The starting design is a 78-residue minibinder that lays two of its three helices against a helical face of its target, a kinesin motor protein-like protein from rosids.

Target sequence: MASSQNTSDTSSRQYETTEPSLDENIDALLEEEETLITAHRKEIEDTMEIVHEEMKLLAKVDRPGSMIDNYVTQLSFVLSRKAAGLVSLQARLARFQHRLKEQEILSRKRVPR

Starting design: SIKQYPQTADTLFEAGELLRDSDPEIILSVIQAAEAFLRNLERAAETADPEDKPILEELIEEIRELIAELKEIRRRRQ

The two are predicted to dock like this:
């Protein structure tokens, strides 16, 4: 049974496109922008929680009988959590900036100045 | 709270997933944050209650693996 007897003219309309259209590029960029904004909002919420914990840590250190080793240990943890959130958001921002630069380059190739 | 260790680890894992296309300086900053967090995990595991210690030790291994992978990615781009 020969299943490949169809002509190339009919098959040629089924060409697979390897480049996304301009509309698809814009939609993907908008989706990544929404993802970045959502991550930024979450980072703000996480930061506010950390600040609340930090304020409690300072309130405890002001009380008689406070132990300095507990303060130092807890501060180190607070700082590492802040750093993790900061670098995570930086990574997302850098990826989005890279996507924007890629789109600008592609737009220059498609649209002459 | 012990729940904050997994939450922080997840933040770092998410950052690591984003770094395939990232600037080497961003990769380095994530490595440094993960190394600081690893020291906190190790200290916490030393003094942890028996029910918490296995959880912390699992995170320690996962963060070590993350750090090793990020260092390899950075090395390949240099």
């Amino acid at each position: 049974m020969a299943s490949s007897q169809n002509t190339s003219d009919t098959s040629s309309r089924q060409y697979e496109t390897t480049e996304p259209s301009l509309d698809e590029n814009i939609d993907a960029l908008l989706e990544e922008e929404e993802t970045l904004i959502t991550a930024h909002r979450k980072e703000i919420e996480d930061t506010m929680e950390i600040v609340h914990e930090e304020m409690k840590l300072l309130a405890k250190v002001d009380r008689p009988g406070s132990m300095i080793d507990n303060y130092v240990t807890q501060l180190s943890f607070v700082l590492s959590r802040k750093a993790a959130g900061l670098v995570s958001l930086q990574a997302r921002l850098a990826r989005f900036q890279h996507r924007l630069k890629e789109q600008e380059i592609l737009s220059r190739k498609r649209v002459p100045r | 709270s012990i729940k904050q260790y997994p939450q922080t680890a997840d933040t770092l894992f998410e950052a690591g997933e984003l770094l395939r296309d990232s600037d080497p300086e961003i990769i380095l900053s994530v490595i440094q944050a993960a190394e600081a967090f690893l020291r906190n995990l190790e200290r916490a595991a030393e003094t942890a209650d028996p029910e918490d210690k296995p959880i912390l030790e699992e995170l320690i291994e996962e963060i070590r693996e993350l750090i090793a992978e990020l260092k390899e990615i950075r090395r390949r781009r240099q």

Binder helix 1 runs from Q4, which hydrogen-bonds to the target's E49, E53 and R81, past L12 on the target's A84, to L18 against the target's A91, R92 and R95. Helix 2 lies alongside, with V30 and A33 on the target's V87 and N40 hydrogen-bonded to its S76 and S80. Every structure and every shift in binding here comes from computation, not measurement. All changes are to the binder, and each variant is built on and compared with the running best.

Problem: What does L12→N, in helix 1, do to the starting design?

Solution: Predicted binding is much weaker, and the variant has no reliable pose. Leucine rests on the target's A84, whose methyl group offers a polar amide no partner, so the likely cost is a lost hydrophobic contact.

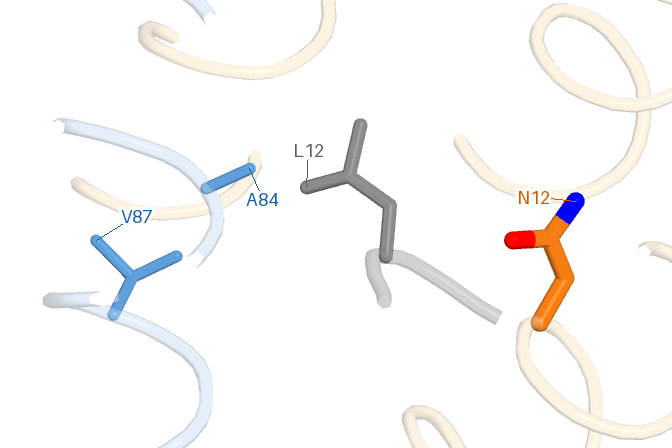
L12→N laid onto the earlier pose near the target's A84 and V87, with the old side chain gray, the new one orange and target residues blue. Here and below, any dashes link polar atoms that lie close in one sampled model; a bond that most other predictions lack is treated as absent in the text.

Problem: How does L12→Y + L18→Y + S29→V + R43→K fare across both helices?

Solution: It is predicted to bind far more weakly, with no dependable placement. Both leucines lay against the target, while S29 and R43 only grazed it. The tyrosines may be too bulky, but four simultaneous changes hide the cause.

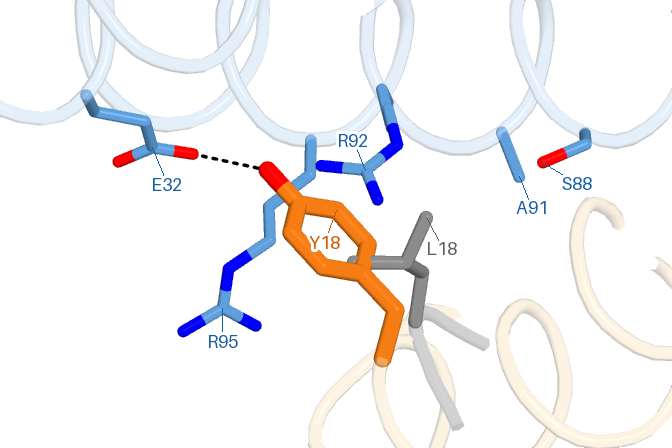
L18→Y with the target's S88, A91, R92 and R95.

Problem: What about L18→N alone, late in helix 1?

Solution: Predicted binding is much stronger, and this becomes the running best. Asparagine keeps leucine's contacts with the target's A91, R92 and R95 and adds a hydrogen bond to R95, plausibly because its amide oxygen suits an arginine-rich patch. Elsewhere, the backbone of binder T11 gains a hydrogen bond to the target's S88, while binder I26 leaves the target's A91.

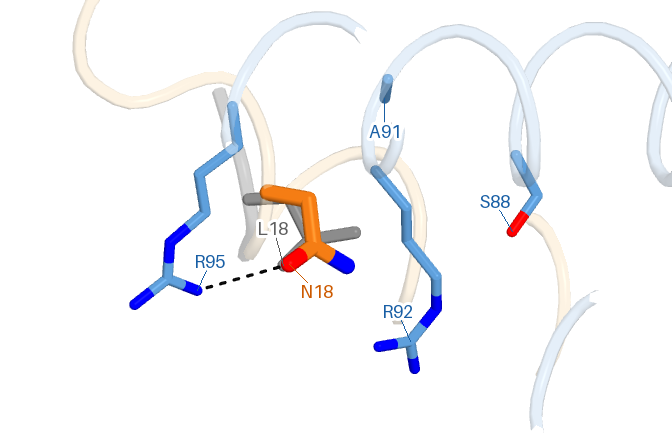
L18→N beside the target's A91, R92 and R95.

Problem: What follows from N18→W + S22→I + F37→H + R43→T?

Solution: Predicted binding is far weaker, and no pose can be trusted. Tryptophan replaces the amide bonded to the target's R95, and histidine puts a more polar ring where F37 met the target's F77. Either could hurt, and the changes at the lightly touching S22 and R43 cannot be cleared.

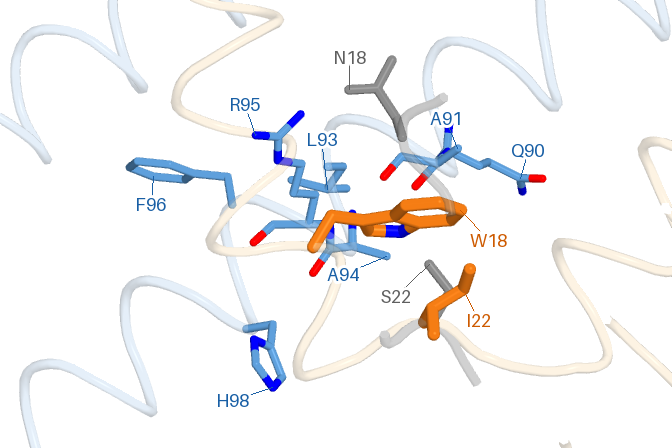
N18→W + S22→I laid onto the earlier pose near the target's A91, A94, R95 and H98.

Problem: How do D23→P + S29→N, in the loop and helix 2, compare?

Solution: The variant is predicted to bind more tightly, and both changes are carried forward. Serine only brushed the target's V87, whereas the longer asparagine hydrogen-bonds to the target's Q90. Position 23 makes no lasting contact either way, though proline may stiffen the loop, so the credit cannot be divided. Binder I26 regains the target's A91, while T11 loses its backbone bond and N18 its packing on the target's R95, keeping the hydrogen bond.

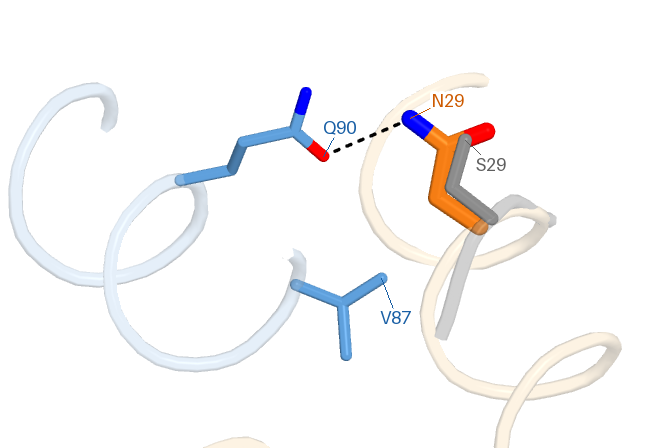
S29→N with the target's V87 and Q90.

Problem: Where does N18→Y + A36→T leave the design?

Solution: Predicted binding is weaker. Tyrosine covers the target's A91, R92 and R95, but hydrogen-bonds to R92 instead of R95. Threonine presses on the target's S80, which alanine scarcely reached. Added contact does not ensure a gain, though either change could be responsible.

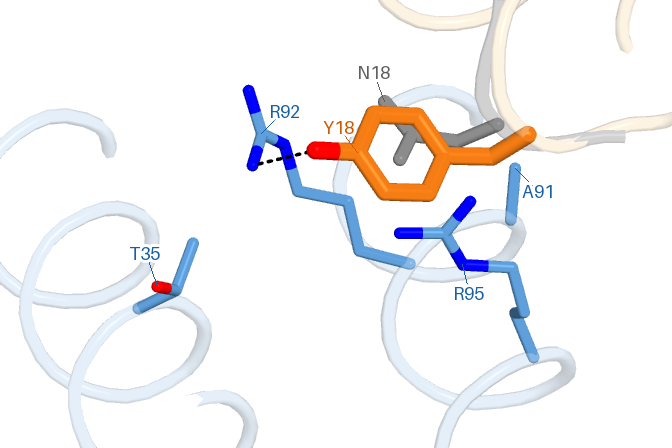
N18→Y among the target's A91, R92 and R95.

Problem: And Q4→L + E17→F + N18→Y + N29→Y?

Solution: This variant is predicted to bind much more weakly. L4 still lies on the target's F77 and R81 but cannot hydrogen-bond to its E53. Y29 gives up the bond to the target's Q90, Y18 again trades its bond from R95 to R92, and position 17 still only skims R95. The lost polar links probably add up.

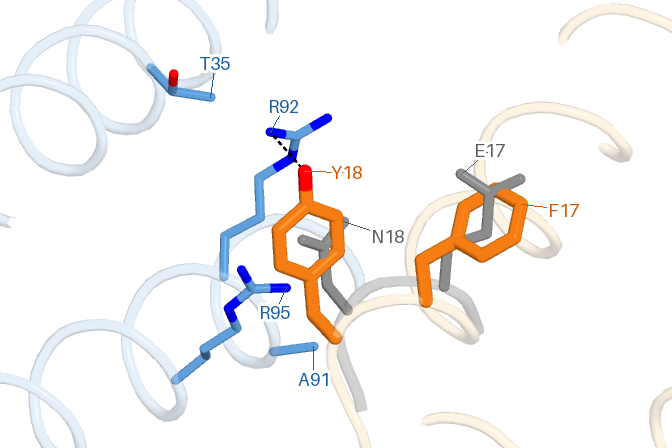
N18→Y + E17→F near the target's R92 and R95.

Problem: What is the effect of A15→M, within helix 1?

Solution: Predicted binding is much weaker, with no convincing pose. Alanine sits directly against the target's S88. The likely reading is that the helices approach too closely here to admit methionine.

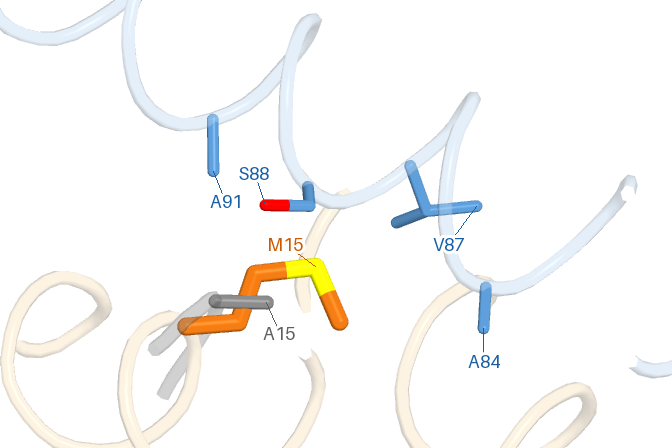
A15→M with the target's A84, V87, S88 and A91.

Problem: What happens when N18→L restores the starting residue?

Solution: The variant is predicted to bind more weakly. Leucine contacts the target's A91, R92 and R95 but offers no hydrogen bond. This exchange has now been isolated in both directions, supporting the inference that the bond to R95 matters.

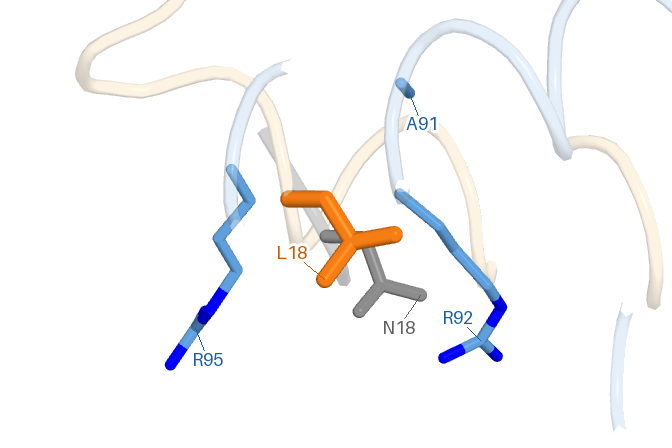
N18→L against the target's A91, R92 and R95.

Problem: What does T11→N do in helix 1?

Solution: Predicted binding is about the same, so threonine stays. Asparagine extends the contact from the target's A84 to its G85 and S88. Binder E14, A15 and N18 also gain packing, while F37 loses the target's F77. Gains and losses may cancel.

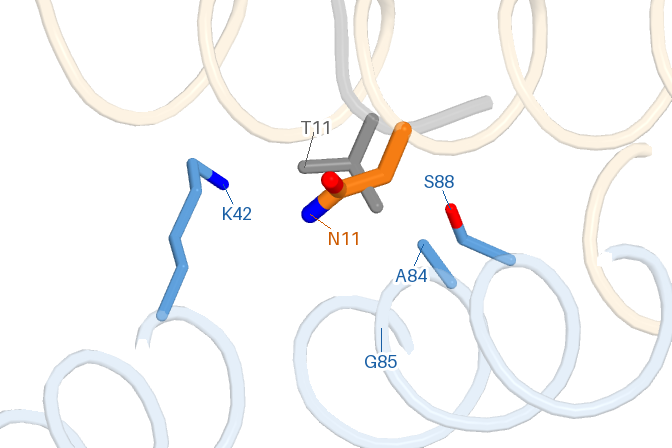
T11→N beside the target's A84, G85 and S88.

Problem: How does the charge reversal E62→K, in helix 3, play out?

Solution: Predicted binding is essentially unchanged, and the change is not kept. Neither side chain makes sustained contact with the target, which probably explains the indifference.

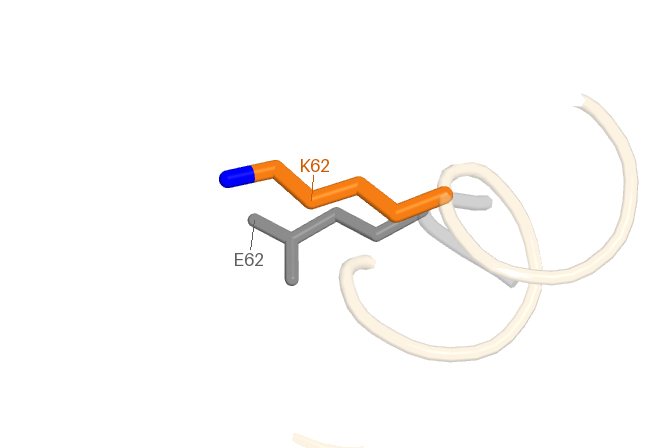
E62→K, with no target residue near enough to draw.

Problem: What comes of L12→K?

Solution: The design is predicted to bind far more weakly and has no reliable pose. Lysine brings a charge to where leucine met the target's nonpolar A84. Together with the asparagine result, this suggests that the site needs a hydrophobic side chain.

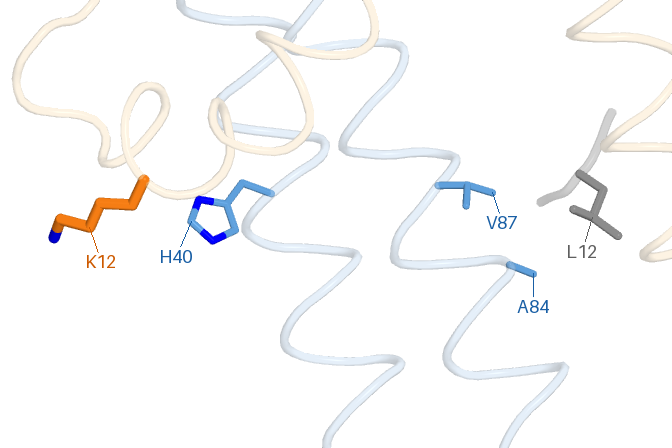
L12→K laid onto the earlier pose near the target's H40, A84 and V87.

Problem: What about D21→H, in the loop?

Solution: Predicted binding holds about level, so the running best stands. Histidine rests on the target's H98 just as aspartate does. Binder N18 gains packing on the target's R95 while I26 loses the target's A91, with no evident net effect.

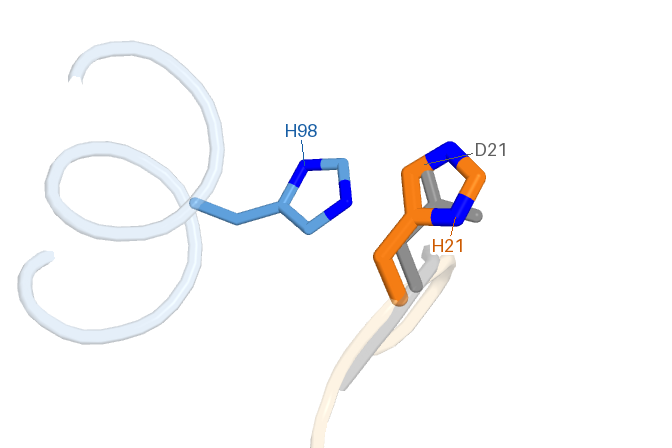
D21→H next to the target's H98.

Problem: How does I26→Y, early in helix 2, fare?

Solution: It is predicted to bind more weakly. Isoleucine sits on the target's A91, whereas tyrosine lies on its Q90 and A94. Binder N29 loses its bond to Q90, and D21 leaves the target's H98. The ring seems to displace its neighbours, and new contacts from binder T11, N18 and S22 do not compensate.

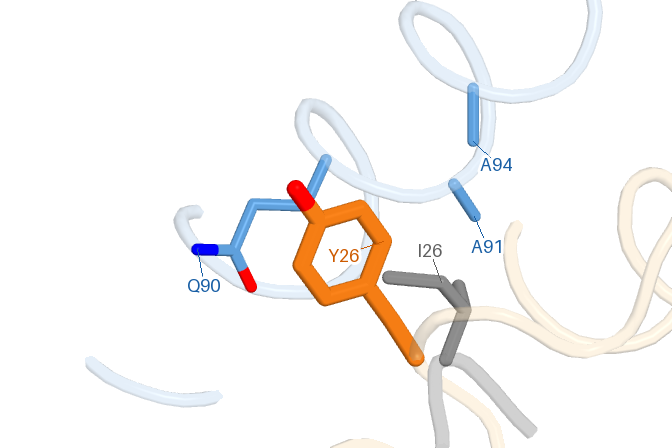
I26→Y with the target's Q90, A91 and A94.

Problem: What is the result of E14→F + E17→M + D21→N + N40→L?

Solution: Predicted binding is much weaker. N40 hydrogen-bonded to the target's S76, S80 and the backbone of F77, whereas leucine merely leans on S76. Binder F37 and R43 lose their contacts too, positions 14 and 17 lose their faint ones, and N21 stays on the target's H98. The broken network at position 40 is the leading suspect, though it is not isolated.

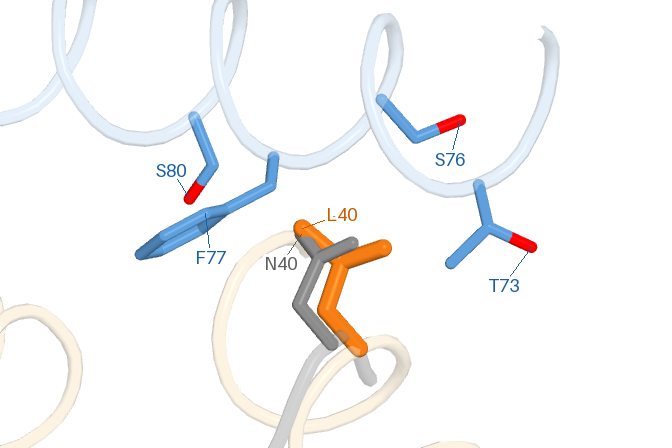
N40→L near the target's S76, F77 and S80.

Problem: And E14→D + R20→E + D21→H + S22→A?

Solution: Predicted binding is stronger, making this the running best. Glutamate hardly reached the target's S88 and R92, but the shorter aspartate hydrogen-bonds to the first and forms a salt bridge with the second. Binder N18 also regains packing on the target's R95. Positions 20 and 22 have no regular contact, and H21, still on the target's H98, made no difference alone. D14 is thus the likeliest contributor, without proof.

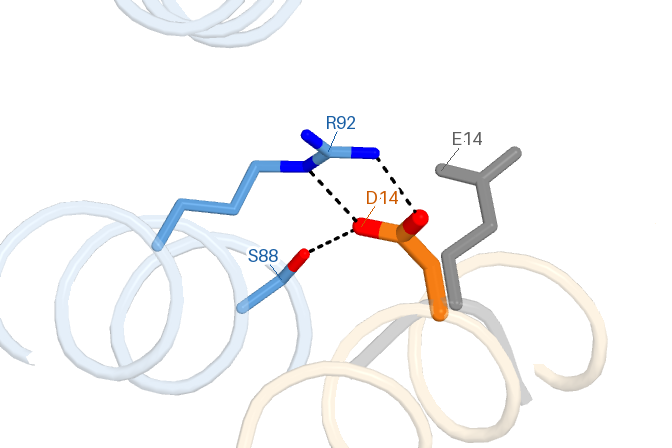
E14→D with the target's S88 and R92.

Problem: What do Q4→S + E17→T, at opposite ends of helix 1, do?

Solution: The variant is predicted to bind more weakly and is set aside. Serine keeps contact with the target's F77 and R81 but loses the bond to E53, presumably for lack of reach. The backbone of T17 gains a bond to the target's R95, while binder N18 loses its own, along with its contacts to the target's A91 and R92. Either end could account for the decline.

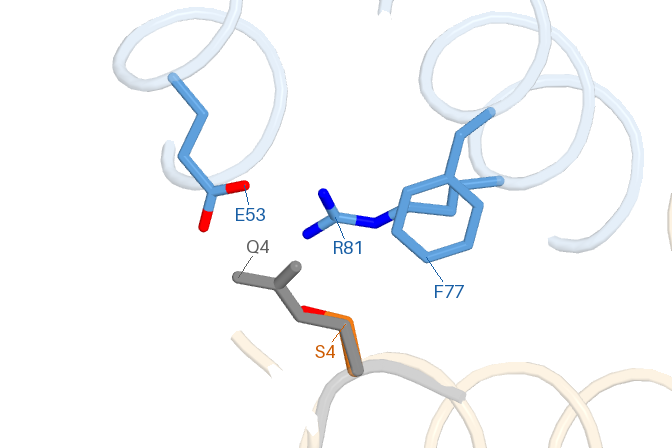
Q4→S near the target's E53, F77 and R81.

The overall best carries E14→D + L18→N + R20→E + D21→H + S22→A + D23→P + S29→N. It is predicted to bind much more tightly than the starting design, with a confidently modelled interface.

Final design: SIKQYPQTADTLFDAGENLEHAPPEIILNVIQAAEAFLRNLERAAETADPEDKPILEELIEEIRELIAELKEIRRRRQ

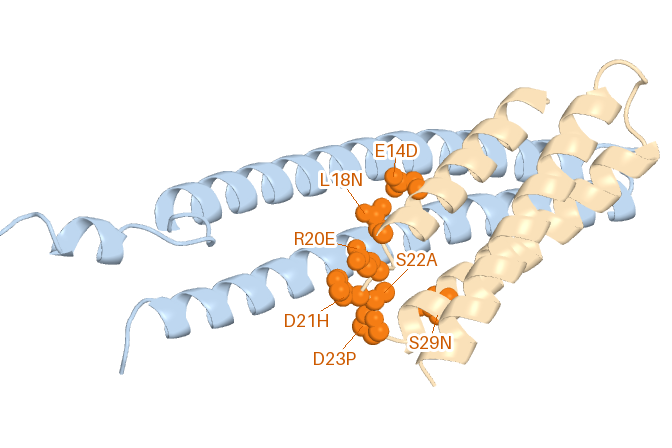
The whole final complex, with the target pale blue, the binder pale orange and side chains that differ from the start as orange spheres.

The predictions favor a close nonpolar centre on this target. Binder L12 covers the target's A84, a small A15 fits against its V87 and S88, and I26, V30 and A33 follow its surface from A91 to A83. F37 and Y5 lie on the target's F77.

Around that centre, they favor polar side chains of suitable reach. The clearest case is binder N18, bonded to the target's R95. Less certain, because they were tested only alongside other changes, are D14 for the target's S88 and R92, N29 for its Q90, Q4 for its E53, and N40 for its S76 and S80. The predictions argue against a polar or charged residue at binder position 12, added bulk at 15 or 26, and giving up those hydrogen bonds for more hydrophobic contact.